# Minibinder replacements against a Pseudomonas DUF6869 protein

The minibinder covered a mostly helical surface on a DUF6869 domain-containing protein from Pseudomonas. Small target residues, including Ala66, Ala69 and Gly70, lay among the acidic Asp34 and Glu73 and the rings of Tyr20, Tyr31, His38 and Tyr78. Loops contributed Trp105, Ser107 and Trp125. All structures here, and every gain, loss or tie, were computed rather than measured.

Target sequence: MDREEIQEIAENWVRCQNEYEASGSLSAGAYELDELIHKDPHKALKVILETLSIIPKRPESNLVQALAAGPLEILLVYKGSEVVKEIEHEALQNADLRLLLGGVWQSSIQAEVWSSILKFRSESW

Starting binder sequence: SKRFSLIKFQALIERYELYADDKEKIAIVLKRLKELLAKVEADPDDDEFTRDLREAIKKEIEKAEKALQ

This is the structural model for those sequences.
Amino acid sequence: MDREEIQEIAENWVRCQNEYEASGSLSAGAYELDELIHKDPHKALKVILETLSIIPKRPESNLVQALAAGPLEILLVYKGSEVVKEIEHEALQNADLRLLLGGVWQSSIQAEVWSSILKFRSESW
Amino acid sequence: SKRFSLIKFQALIERYELYADDKEKIAIVLKRLKELLAKVEADPDDDEFTRDLREAIKKEIEKAEKALQ
């Protein structure tokens, strides 16, 4: 089922990030979520939300910072228009997502997507 | 924070390998590296961490620019 796959990808991402921080070397599975972002952005968002649910929910957490700076920002840069409505819907009910969005820089994010992010994020960090 | 700037940097260079043969994506990584450098250069602190991070970002910018030539 998709739920079990989503959970497995999220857990693999956390493991790869912890290994990267410990060793300085990326494991073979390090790009799985990034590839999913380009292949199936809606599923990638579900993986990001699942990942957020299983890590410490504080902006000083390395995992929160890496999730915002990597997968979430990449999703918004390349696929933001496809997922922005789903992000808005989830942010209404998910304070952790509103916190996570605070780590995203506009960078190359389309202006209409960025305007939506600004409405929902808690504060920039 | 200085730690978050490092994490942003690491996230950008991790994608470098993923996108190695895709010049459009490398161009976006380059733009994001330049934005990061501007923010780290705006930091008024003159400590070794900040200087080292600035130098590392500059080296990755040069690498990305050569990849786009």

The binder met this surface with its first two helices. Each design was compared with its parent, the best binder up to that point.

## 1. F4N and E17M

This pair greatly weakened predicted affinity. On binder helix 1, Phe4 had rested against target Gln65, Ala69, Gly103 and Trp125, while Glu17 had hydrogen-bonded to target Tyr31. The variant could not be placed reliably. Losing either the ring or the hydrogen bond may have hurt, and both replacements were dropped.

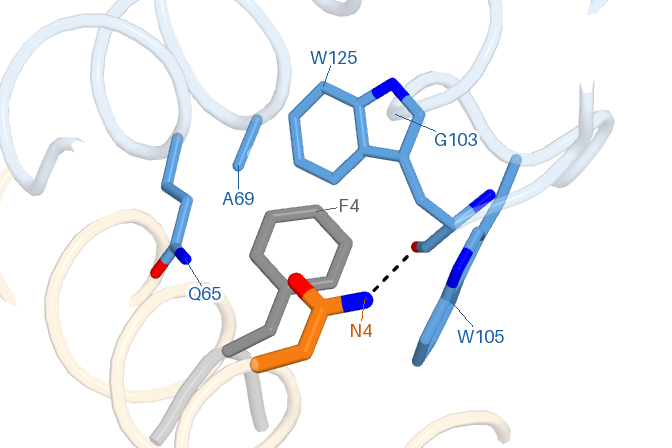
F4N is shown with target Gln65, Ala69, Gly103, Trp105 and Trp125, with the old side chain gray, the new one orange and target residues blue. In every panel, a dashed line is a polar contact in that particular model; the text counts only contacts that most of the models share.

## 2. F4P

For modelled binding, F4P was detrimental. Proline only grazed target Gln65 and lost the phenylalanine's other contacts. Its compact ring was probably too short to cover this patch, and the parent stayed.

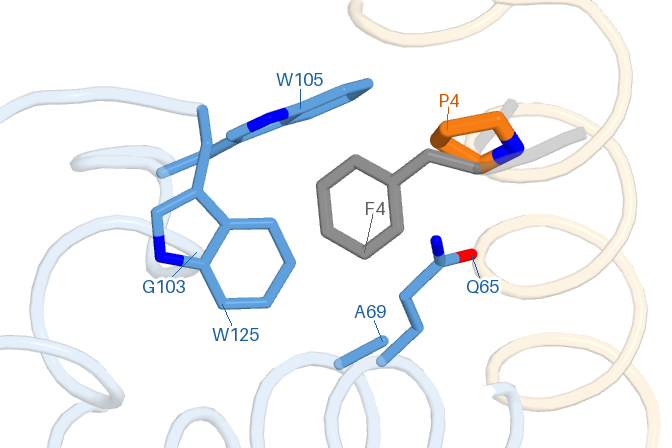
F4P is shown with target Gln65, Ala69, Gly103 and Trp125.

## 3. K25Y and E35Q

These helix 2 replacements amounted to a predicted loss for binding. Binder Lys25 had lain against target His38 and Tyr78, whereas tyrosine met only Tyr78. Binder Gln35 kept the hydrogen bond to target Ser107 but lost glutamate's packing against Ser107 and Trp105. Binder Tyr19 also parted from target Tyr78. Thinner packing could explain the decline, and neither replacement was kept.

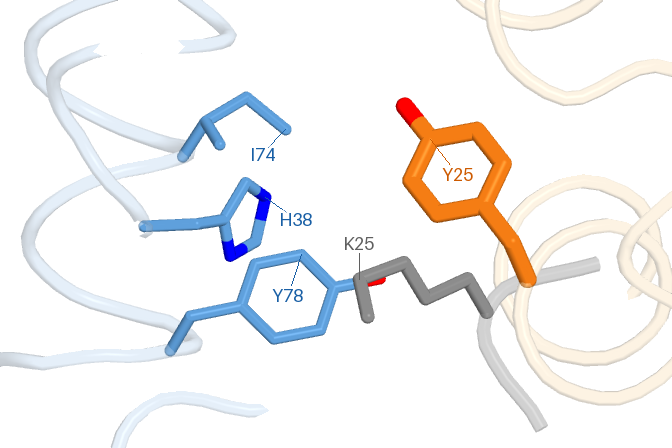
K25Y is shown with target His38, Ile74 and Tyr78.

## 4. Y19H and I28K

The computed verdict on this pair was strongly unfavorable. Binder Tyr19 had hydrogen-bonded to target His38, and both Tyr19 and Ile28 had leaned on target Tyr78. No dependable bound arrangement emerged. A smaller ring and a new charge may have disrupted this hydrophobic cluster, so the parent remained.

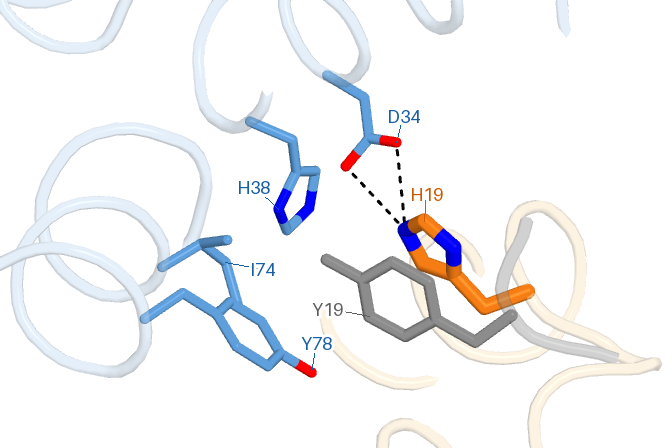
Y19H is shown with target Asp34, His38, Ile74 and Tyr78.

## 5. R15K and Y19R

The prediction flagged a possible large affinity loss for this pair. Binder Arg15 had formed a salt bridge with target Asp34 and touched Gly70 and Ile74, while binder Tyr19 had engaged target His38 and Tyr78. The variant's placement was uncertain, and it was discarded. Both designs lacking Tyr19 fared badly, which suggested that its ring mattered, although neither isolated it.

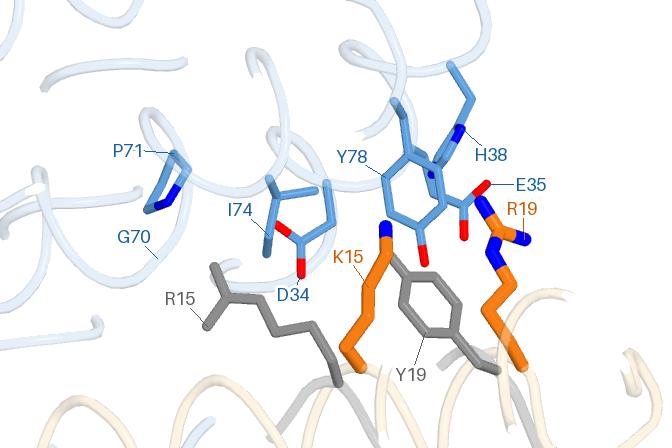
R15K and Y19R are shown with target Asp34, His38, Gly70, Ile74 and Tyr78.

## 6. F4I

F4I weakened predicted affinity. Isoleucine still reached target Gln65 and Trp125 but missed Ala69 and Gly103. Binder Arg32 gained a hydrogen bond to target Ser107, apparently too little compensation. A branched side chain seemed to cover this patch less well than a flat ring, and Phe4 stayed.

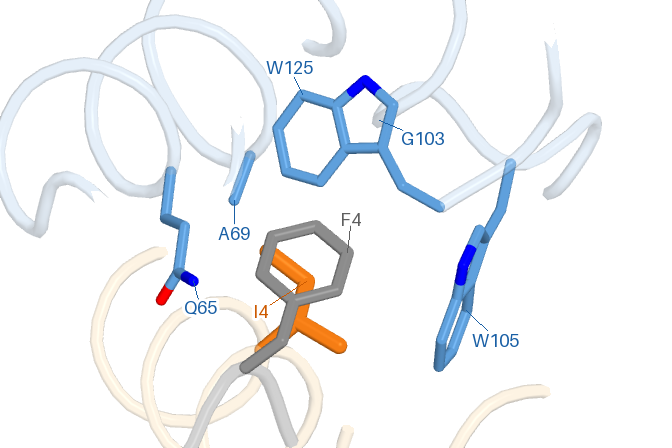
F4I is shown with target Gln65, Ala69, Gly103 and Trp125.

## 7. R15A

For predicted binding, R15A was beneficial. Alanine gave up the salt bridge to target Asp34 and the packing against Gly70, and merely brushed Ile74. Elsewhere, binder Arg3 gained a salt bridge to target Glu21 and binder Phe4 reached target Trp105, although binder Glu14 came near the like-charged target Asp34.

A small, helix-favoring residue may have let helix 1 settle better than bulky arginine did. A salt bridge does not always repay the cost of removing water from its charges. This design became the parent.

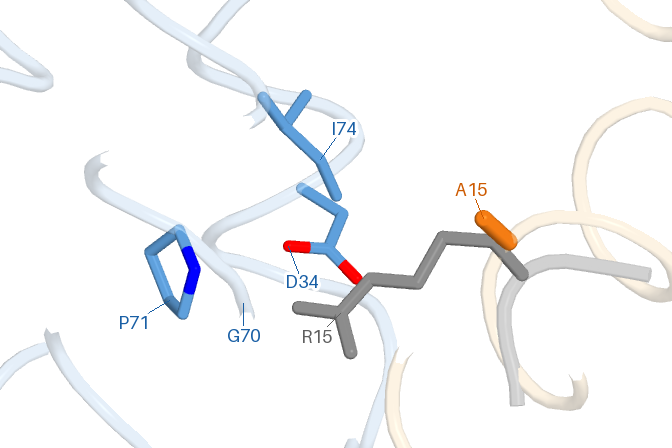
R15A is shown with target Asp34, Gly70, Pro71 and Ile74.

## 8. F4P

On the new parent, F4P was roughly a non-event for modelled binding. Proline again traded broad packing for a faint touch on target Gln65. Binder Glu14 gained a hydrogen bond to target Gln17, and binder Glu17 and Leu18 met target Leu26, while binder Arg3, Ile7 and Gln10 each lost a contact. This redistribution may explain why proline cost less than in design 2. It was not carried forward.

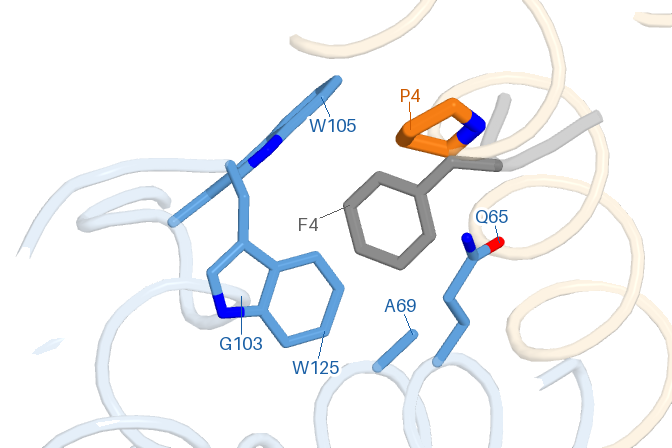
F4P is shown with target Gln65, Ala69, Gly103, Trp105 and Trp125.

## 9. K8Q and R32Y

The computed call on this pair was heavily unfavorable. Binder Lys8 and Arg32 had both formed salt bridges with target Glu73, and had hydrogen-bonded to the target backbone at Gly103 and Ala69, respectively. The variant yielded no trustworthy complex. Removing both positive partners of Glu73 was a plausible cause, and the parent was retained.

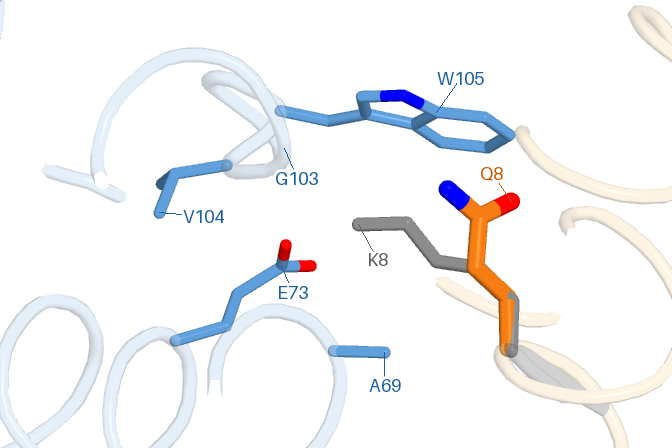
K8Q is shown laid onto the parent's pose, with target Ala69, Glu73, Gly103 and Trp105.

## 10. Q10N

Q10N registered as a possible no-op for predicted affinity. Binder Gln10 had rested on target Tyr20, and the shorter asparagine kept that contact while adding a hydrogen bond. The new bond may simply have replaced one with water. Gln10 stayed.

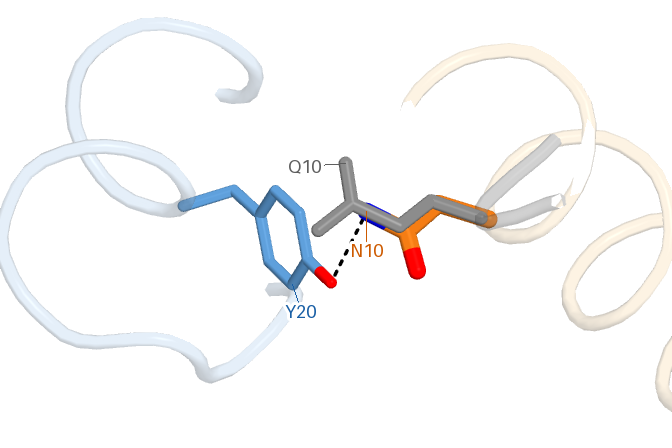
Q10N is shown with target Tyr20.

## 11. I7A and K25R

This pair left expected affinity about as it was. Binder Ile7 had fitted against target Asn62, Gln65 and Ala66, whereas alanine only skimmed Gln65 and Ala69. Binder Arg25 kept lysine's contacts and added a hydrogen bond to target His38. Contacts elsewhere came and went, so gains and losses may have cancelled. Neither replacement was adopted.

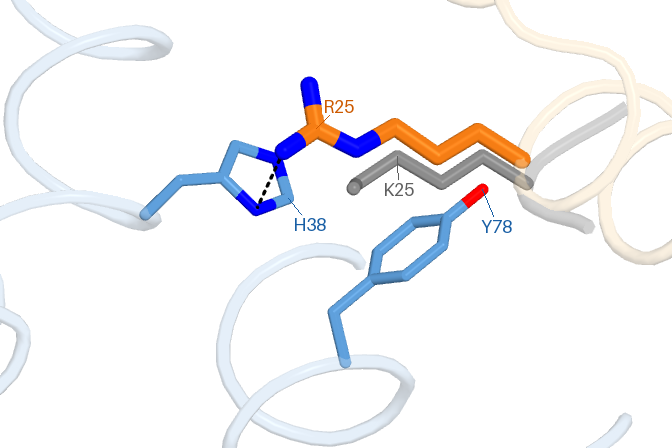
K25R is shown with target His38 and Tyr78.

## 12. K8R and L18Y

For modelled binding, this pair was highly beneficial. Like lysine, binder Arg8 lay against target Ala69 and Trp105, paired with Glu73 and hydrogen-bonded to the Gly103 backbone. Binder Tyr18 retained leucine's contacts with target Tyr31 and Asp34 but not Glu35. New hydrogen bonds joined binder Gln10 to target Tyr20 and binder Lys31 to target Ser107, while some other contacts disappeared.

These modest changes did not explain so large a gain. Arginine's flat charged group and tyrosine's ring may have suited their aromatic neighbors, but neither was tested alone. Both entered the new parent.

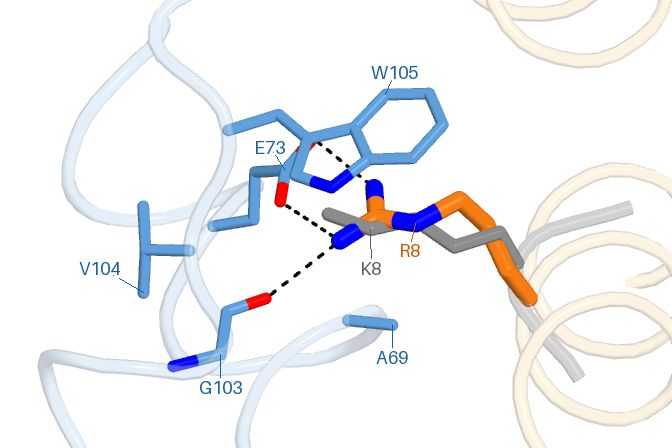
K8R is shown with target Ala69, Glu73, Gly103 and Trp105.

## 13. I13A

I13A was a large predicted loss for binding. Binder Ile13 had made only glancing contact with target Tyr20, yet the variant had no reliable placement. The contacts did not account for this, though isoleucine may have supported the binder's own fold. Ile13 was kept.

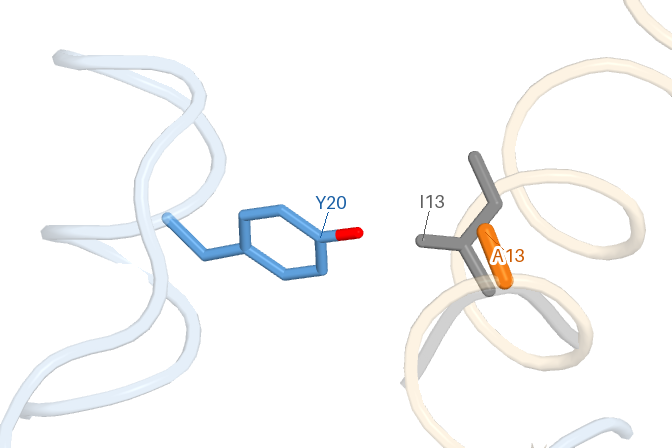
I13A is shown laid onto the parent's pose, with target Tyr20.

## 14. I28V

The computed assessment of I28V was neutral. Binder Ile28 had touched target Val77 and Tyr78, while valine reached only Tyr78. The Val77 contact therefore seemed dispensable, and the parent was unchanged.

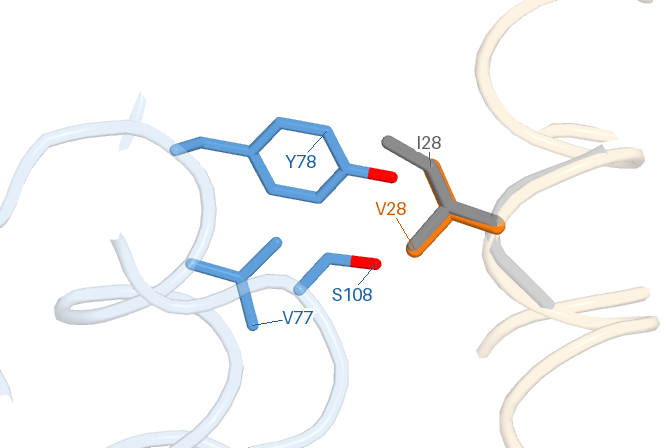
I28V is shown with target Val77, Tyr78 and Ser108.

## 15. F4P and E14N

The prediction flagged this pair as possibly making no difference to affinity. Binder Pro4 retained only target Gln65. Binder Asn14 kept target Leu26, lost Tyr31 and removed the like-charge approach to Asp34. The backbone hydrogen bond between binder Gln10 and target Tyr20 also vanished. Other contacts may have been enough to hold the helix without Phe4. Neither replacement was retained.

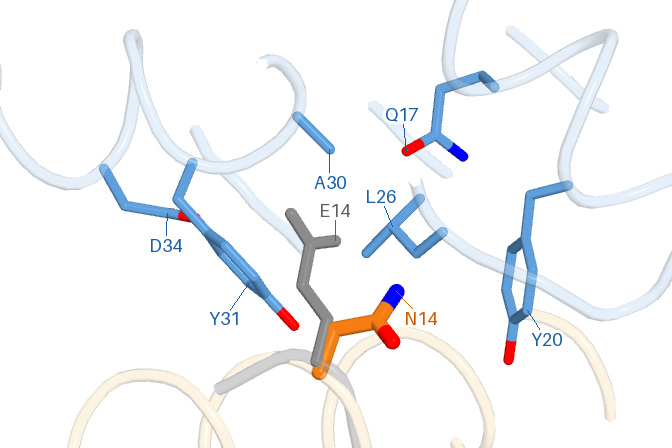
E14N is shown with target Tyr20, Leu26, Tyr31 and Asp34.

## 16. E14N

Alone, E14N left predicted affinity essentially as it was. The contact changes at binder positions 10 and 14 matched design 15, so relief of repulsion may have balanced the lost contacts. The comparison also suggested that F4P cost little on this parent, rather than being rescued by E14N. Glu14 stayed.

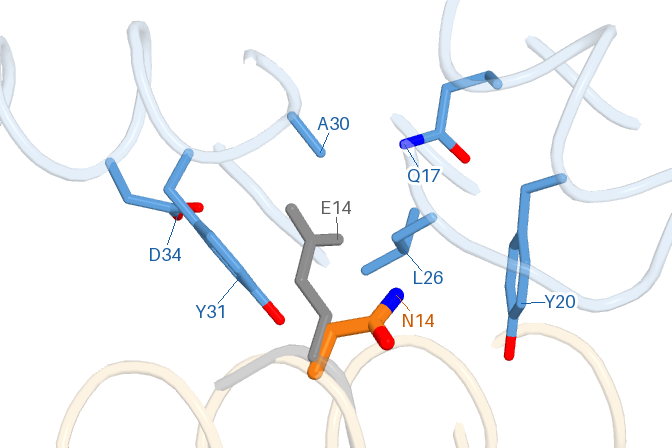
E14N is shown with target Gln17, Tyr20, Leu26, Ala30, Tyr31 and Asp34.

## Final binder and target preferences

Design 12, carrying K8R, R15A and L18Y, was the best overall and was predicted to bind far better than the start.

Final binder sequence: SKRFSLIRFQALIEAYEYYADDKEKIAIVLKRLKELLAKVEADPDDDEFTRDLREAIKKEIEKAEKALQ

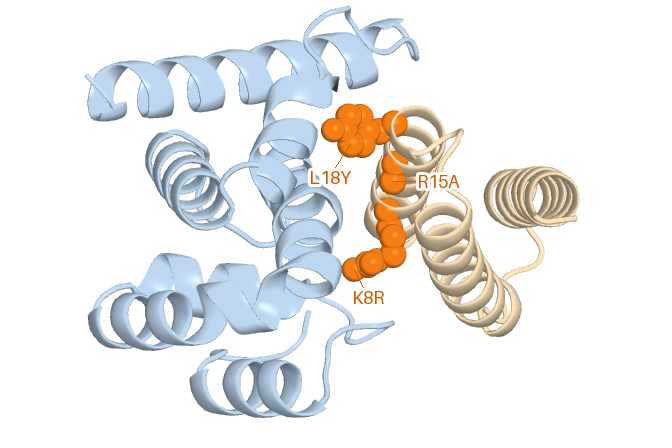
The final complex is shown with the target pale blue, the binder pale orange and the side chains from K8R, R15A and L18Y as orange spheres.

The predictions favored positive side chains at binder positions 8 and 32 beside target Glu73, and small alanine at 15. Arg8 together with Tyr18, which lay against target Tyr31, gave the largest gain. The preferred designs also kept binder Tyr19 and a hydrophobic residue at 28 against target Tyr78, lysine or arginine at 25 near target His38, and binder Glu35, Leu36 and Lys39 against target Trp105.

Binder Phe4 mattered in the starting design but became replaceable later, and positions 10 and 14 tolerated asparagine. The predictions argued against removing both partners of target Glu73, replacing binder Tyr19 along with nearby interface residues, or trimming binder Ile13 to alanine, however slight its contact appeared.